# Redesigning a nanobody against a DUF3077 protein

The target is a DUF3077 domain-containing protein from Oxalobacteraceae.

Target sequence: MTRINTSPQLSQTAARSEHQSFSLLADELRFDASAQFMALTLDLSQGIKTCLSLIHASHLAREEDDDAYPPMLNVADTEGLTRMAMAAAGVLSERAGSHIDILNASHMKAGEQTLSN

Starting nanobody, numbered sequentially along the chain: QVQLQESGGGLVQAGGSLKLSCTASGLVSSILMMGWFRQIARKKREFVASITIPFGITNYLDSVKGRFIISRDDAKNTLYLQMNSLKPEDTAVYYCAALAANDEDPAQPIKYYWGQGTQVTVSS

Here is the predicted structure of the unmutated complex.
Amino acid sequence: MTRINTSPQLSQTAARSEHQSFSLLADELRFDASAQFMALTLDLSQGIKTCLSLIHASHLAREEDDDAYPPMLNVADTEGLTRMAMAAAGVLSERAGSHIDILNASHMKAGEQTLSN
Amino acid sequence: QVQLQESGGGLVQAGGSLKLSCTASGLVSSILMMGWFRQIARKKREFVASITIPFGITNYLDSVKGRFIISRDDAKNTLYLQMNSLKPEDTAVYYCAALAANDEDPAQPIKYYWGQGTQVTVSS
Repeated sequence: MTRINTSPQLSQTAARSEHQSFSLLADELRFDASAQFMALTLDLSQGIKTCLSLIHASHLAREEDDDAYPPMLNVADTEGLTRMAMAAAGVLSERAGSHIDILNASHMKAGEQTLSN
Repeated sequence: QVQLQESGGGLVQAGGSLKLSCTASGLVSSILMMGWFRQIARKKREFVASITIPFGITNYLDSVKGRFIISRDDAKNTLYLQMNSLKPEDTAVYYCAALAANDEDPAQPIKYYWGQGTQVTVSS
């Protein structure tokens, strides 16, 4: 978790902390901005891949009337995973953009950033 | 590869209970989802219940909701189906299935694996 990633872990602080496998950061790195971004990227990219694999299997099963690939994930849950993957990708994109801004500011290139193409 | 072995089938009177087991071996870390299907006579396999491994999302055939409970023991790589309040129409061969990621072939990113089946017979 990063203290920034509150959406999936907000409900966990009240009832469940069974897993802390989504953060691999050493305690001394938890305030380092780049380390936090790498941890978030790992968690989100792994989650997105899993969601997309399940979504893909669901679509294949519905496309084929084939006993070898029967539907196991219903339409409602398929849509839920789609929305979760989209939200996760959106968060990752926003945080990557914010981190690029931090890196550019650290290099003291404000004059270059005000020059468009 | 993944191998699946079912057990726990048998003969039971209507109203009784059975617990099916399915133990996975081989490349079990690739499994994304497991489930139970059943087949009656010459009909297509019918979906019974499923569970996603990373998220625990369960789904059930409407006619078994409230009577059957799917669960998994991650330490034993074993899928269970607790079948309660059994009816004669639940009589079938029950098959375990696993859906696994295949990161080695982008053209075939998902593979299905099937067990050999276990007979459940519910007498009236």

All structures and effects here were computed by predicting and comparing complexes, and none was measured.

## Step 1: I57->L

I57->L gave a better predicted binder. In the nanobody's CDR2, isoleucine had rested against the target's D77. Leucine kept that contact and also reached the target's L81, probably because branching farther from the backbone suited this hydrophobic spot. The variant became the parent.

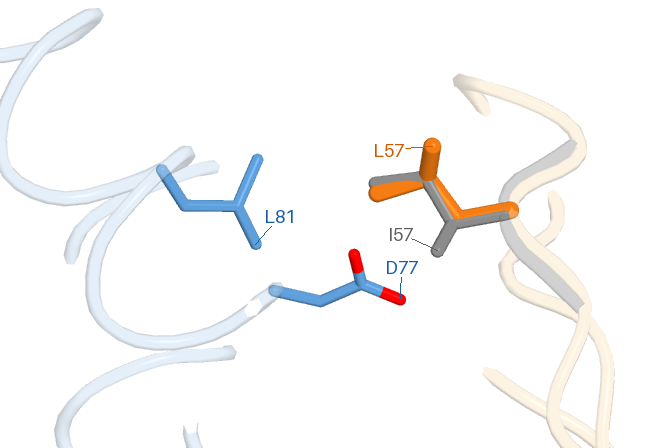
I57->L beside target D77 and L81, with the old side chain gray, the new one orange and target residues blue. Each close-up shows one of several predicted models, with close polar atoms joined by dashes; the description keeps to bonds found in a majority of the models.

## Step 2: S50->A/D103->I/P109->L

Against the target, S50->A/D103->I/P109->L was predicted to perform worse than the parent. In CDR2, alanine still touched the target's M72 but lacked serine's hydrogen bond to its backbone, although nanobody N59 gained one. In CDR3, D103->I removed a salt bridge to the target's K49, while L109 sat against the target's H56 as proline had. The lost polar contacts were the likely cost.

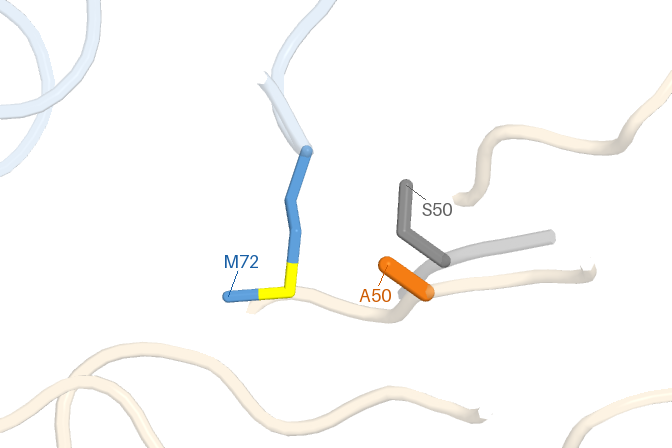
S50->A next to target M72.

## Step 3: M34->D/S50->Q/E104->R

Versus the parent, M34->D/S50->Q/E104->R was probably a far weaker binder, with no reliable docking predicted. M34 in CDR1 had only grazed the target's M72, and E104 in CDR3 had no lasting contact. Position 34 usually faces a nanobody's core, where aspartate is unwelcome, and glutamine may have been too long to replace serine against the target's backbone.

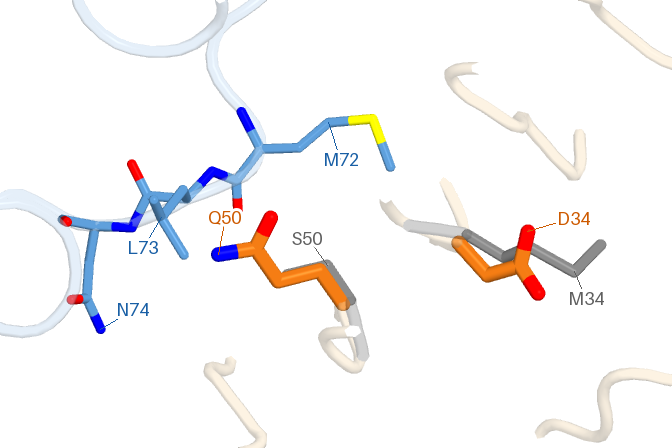
S50->Q and M34->D laid onto the parent's pose, near target M72, L73 and N74.

## Step 4: P54->R/L57->I/Y112->F

P54->R/L57->I/Y112->F made a much worse predicted binder that could not be placed with confidence. Arginine put a long, charged chain where CDR2's proline had met the target's T50, and isoleucine undid step 1. In CDR3, Y112 had lain against the target's Y69 and P70 and hydrogen-bonded to the P70 backbone, a bond that phenylalanine, lacking a hydroxyl, would presumably lose.

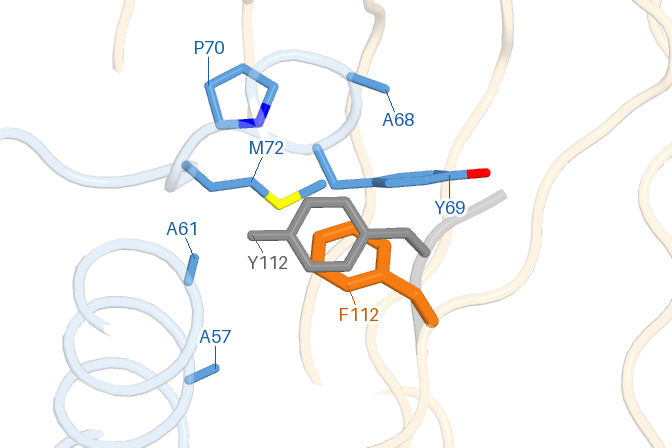
Y112->F among target residues including Y69, P70 and M72.

## Step 5: P54->W/L57->Q/L99->Y

The P54->W/L57->Q/L99->Y variant was predicted to perform far below the parent, and no convincing complex emerged. Tryptophan added bulk by the target's T50, and glutamine put a polar group by its L81. Tyrosine replaced a CDR3 leucine nestled against the target's A57 and M72. Crowding or poorer hydrophobic matching could have been responsible.

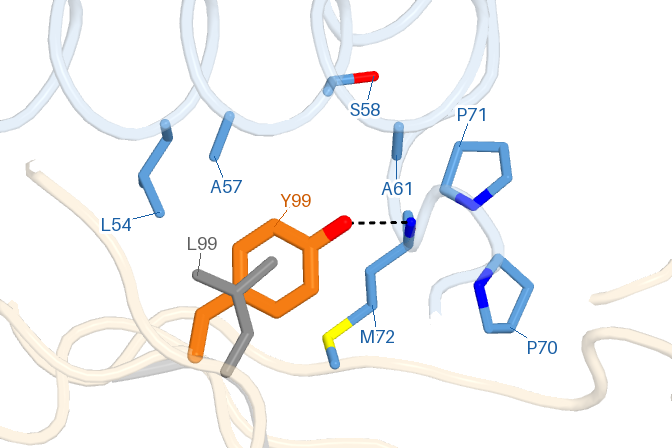
L99->Y with target residues including L54, A57 and M72.

## Step 6: M33->A/I110->V/Y112->V

M33->A/I110->V/Y112->V was expected to bind about as well as the parent. M33 in CDR1 had covered the target's L54, M72 and L73, whereas alanine only brushed L54 and M72. V110 in CDR3 kept isoleucine's contacts with the target's S53 and A57 and added Y69. V112 stayed against the target's Y69 and P70 but lost the hydrogen bond. Gains and losses may have canceled, and the parent was kept.

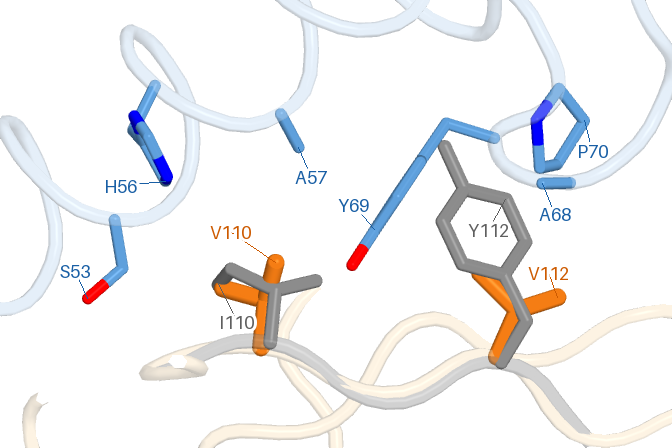
Y112->V and I110->V near target S53, A57, Y69 and P70.

## Step 7: M33->A/P54->A/I110->V

M33->A/P54->A/I110->V improved predicted binding and became the parent. A33 again made little contact, A54 only skimmed the target's T50, and V110 held on to the target's S53 and A57. Elsewhere, nanobody T52 settled against the target's L54 and L73, and nanobody N59 hydrogen-bonded to the M72 backbone.

Smaller side chains may have let CDR2 sit closer. Two substitutions were shared with step 6, so the difference lay in keeping Y112, introducing A54, or both.

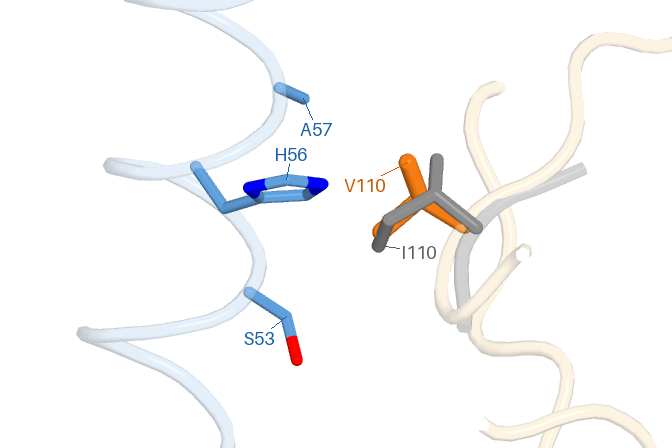
I110->V beside target S53, H56 and A57.

## Step 8: V28->I/A54->R/Q108->G

Against the target, V28->I/A54->R/Q108->G was predicted to fare much worse than the parent, with no dependable pose. Neither V28 in CDR1 nor Q108 in CDR3 had made steady contact, so arginine was the natural suspect. As in step 4, it may have been too large to fit by the target's T50, though it was never tested alone.

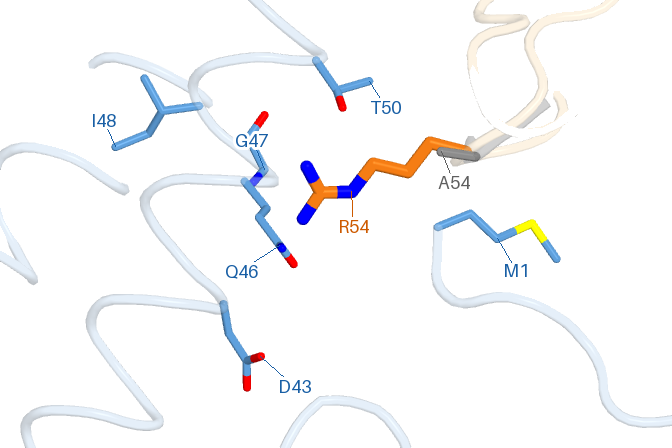
A54->R laid onto the parent's pose, near target Q46, G47 and T50.

## Step 9: S50->T/E104->G/A107->E

Versus the parent, S50->T/E104->G/A107->E was probably the stronger binder by prediction, and it was carried forward. Threonine preserved serine's packing and hydrogen bond with the target's M72 while adding a methyl group. CDR3 positions 104 and 107 had no steady contact before or after.

Nanobody A33 now packed against M72, and framework W114 gained packing and a backbone hydrogen bond at the target's A68. The T52 contact with L73 and the N59 bond to M72 disappeared. A snugger fit around this target loop may have helped, but no single substitution could be credited.

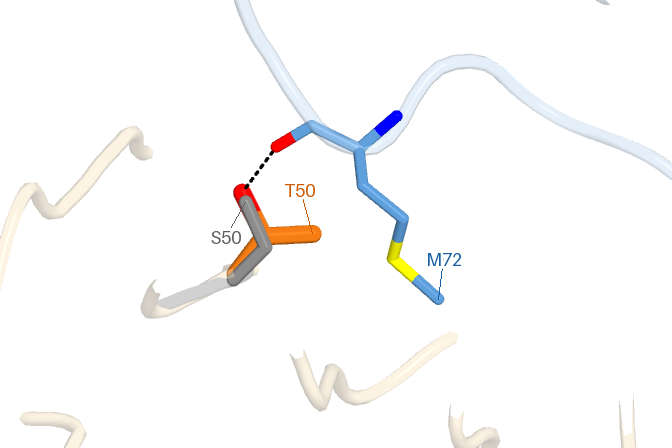
S50->T against target M72.

## Step 10: A33->I/A98->F/Y112->F

A33->I/A98->F/Y112->F was a far worse predicted binder. I33 added the target's L54 to its M72 contact, but F98 in CDR3 lost even alanine's light touch on M72. F112 kept tyrosine's packing on the target's Y69, P70 and M72 without the hydrogen bond. Nanobody L99 also came away from the target's A57 and M72, perhaps displaced by the added bulk.

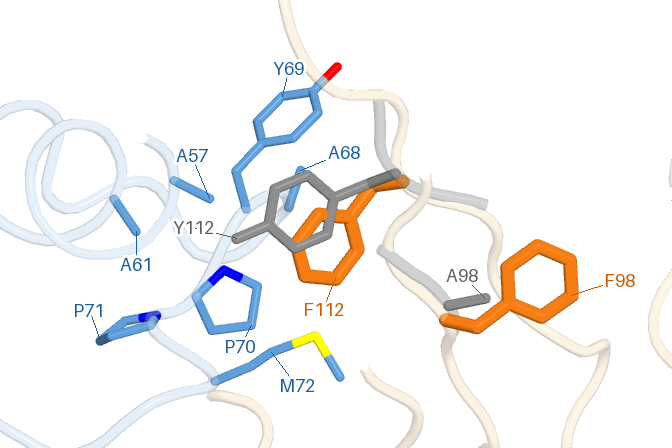
Y112->F and A98->F near target A57, Y69, P70 and M72.

## Step 11: L32->F/F55->Y/A98->F

L32->F/F55->Y/A98->F was predicted to perform far worse than the parent and found no trustworthy pose. L32 in CDR1 had leaned on the target's S53 and L54, while F55 in CDR2 had filled a patch formed by the target's T50, C51, L54, L81 and M84. A hydroxyl might sit poorly in that largely nonpolar patch, and the rings at 32 and 98 may have crowded their neighbors.

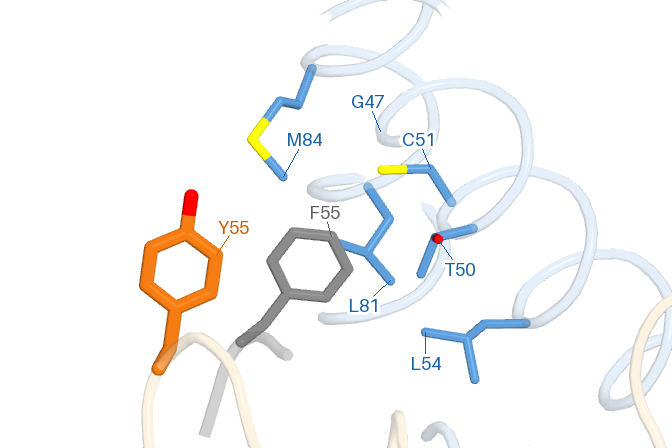
F55->Y among target T50, C51, L54, L81 and M84.

## Step 12: G35->V/F55->Y/L99->A

G35->V/F55->Y/L99->A was expected to bind much more weakly than the parent. The pose shifted, and Y55 retained only the target's C51 and L81, again suggesting a poor fit for tyrosine. A99 lost the target's A57 and hardly reached M72, while V35 in CDR1 grazed the target's P70 instead of M72. Framework R45 and W114 lost their hydrogen bonds to the target's D67 and A68, though nanobody P109 picked up L60.

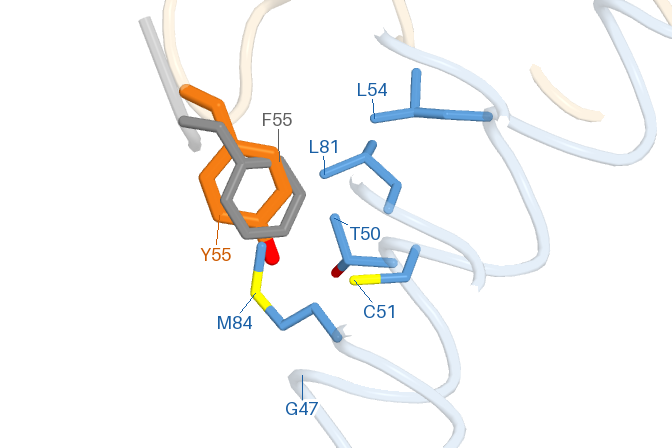
F55->Y with target residues including C51, L54 and L81.

## Step 13: L32->I/F55->I/L57->F

L32->I/F55->I/L57->F gave a much poorer predicted binder, whose placement was uncertain. All three positions stayed hydrophobic, so shape probably mattered. Isoleucine might not span the patch that F55 had covered, and a ring at 57 might crowd the target's D77 and L81. I32 also moved a branch closer to the backbone, opposite the target's S53 and L54.

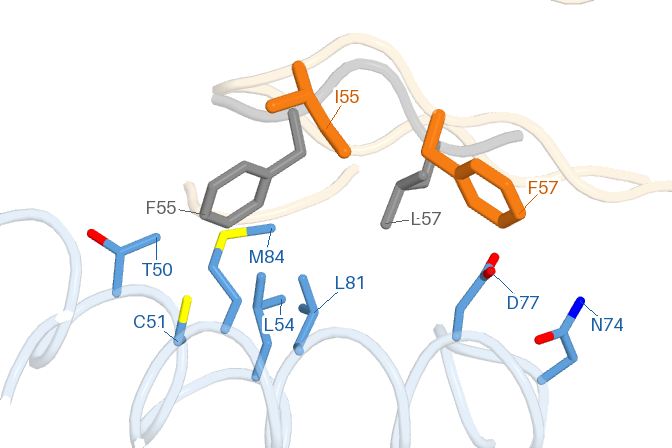
F55->I and L57->F laid onto the parent's pose, near target L54, D77, L81 and M84.

## Step 14: L32->S/G35->F/L99->S

Against the target, L32->S/G35->F/L99->S was predicted to fall far short of the parent, without a credible complex. Small, polar serines replaced leucines that had covered the target's S53, L54, A57 and M72, likely sacrificing hydrophobic packing. Phenylalanine also demanded room near M72 where glycine had needed almost none.

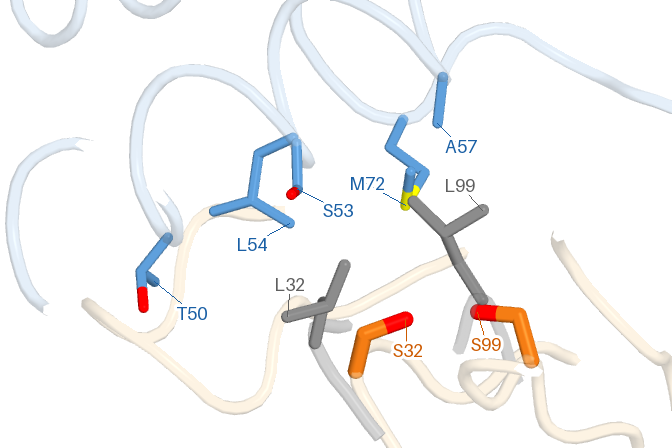
L32->S and L99->S near target S53, L54, A57 and M72.

## Step 15: Y112->T

Versus the parent, Y112->T was probably a far weaker binder, as the prediction no longer settled on a pose. This lone substitution removed the ring that had lain across the target's Y69, P70 and M72, and threonine was likely too short to reproduce the hydrogen bond. Similarly sized valine had been tolerated in step 6, so threonine's polarity or the different surrounding substitutions may also have mattered.

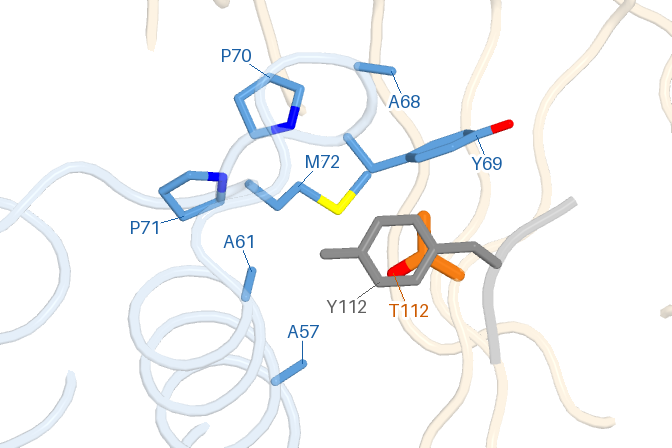
Y112->T beside target residues including Y69, P70 and M72.

## Step 16: L32->K/A54->S/F55->G

L32->K/A54->S/F55->G made a far worse predicted binder that docked differently. K32 touched the target's D101 instead of S53 and L54, nanobody S54 hydrogen-bonded to the target's E94 and S98, and G55 made no steady contact. Losing the hydrophobic side chains at 32 and 55 plausibly released the original site.

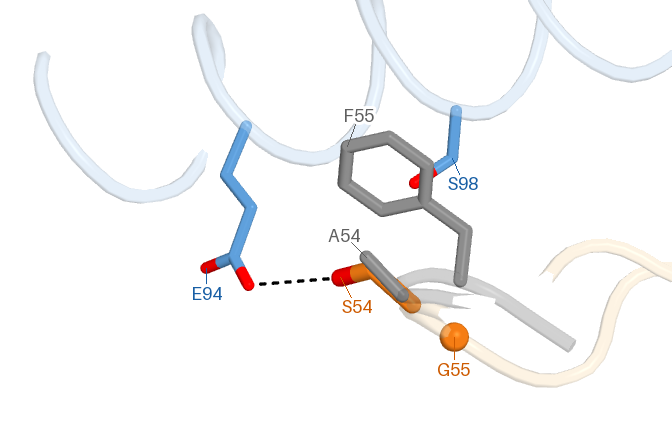
F55->G and A54->S in the new pose, with target E94 and S98.

## What the predictions favor

The best design came from step 9 and carried M33->A/S50->T/P54->A/I57->L/E104->G/A107->E/I110->V. It was predicted to bind far better than the starting nanobody, with moderate confidence in its interface.

Final sequence: QVQLQESGGGLVQAGGSLKLSCTASGLVSSILAMGWFRQIARKKREFVATITIAFGLTNYLDSVKGRFIISRDDAKNTLYLQMNSLKPEDTAVYYCAALAANDGDPEQPVKYYWGQGTQVTVSS

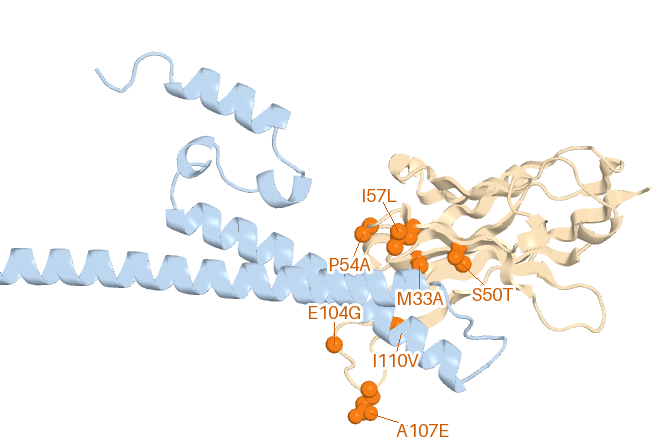
The final complex, with the target pale blue, the nanobody pale orange and side chains that differ from the start as orange spheres.

On the target's helices, the predictions favored closely fitted hydrophobic side chains: nanobody F55 in the patch around C51, L54, L81 and M84, with leucines at 32, 57 and 99 against L54, L81 and A57 respectively. Nanobody D103 supplied a salt bridge to the target's K49.

Along the target loop from D67 to N74, they favored packing combined with hydrogen bonds. That meant a small hydroxyl side chain at nanobody position 50 for M72, tyrosine at 112 for P70, and retaining R45, N59 and W114.

Small residues at nanobody positions 33, 35, 54 and 98 appeared preferable. The predictions argued against bulk at those sites, polar replacements for the interface leucines, replacing F55, and threonine at 112. Only that last warning rested on an isolated substitution, while the others were inferred from combinations.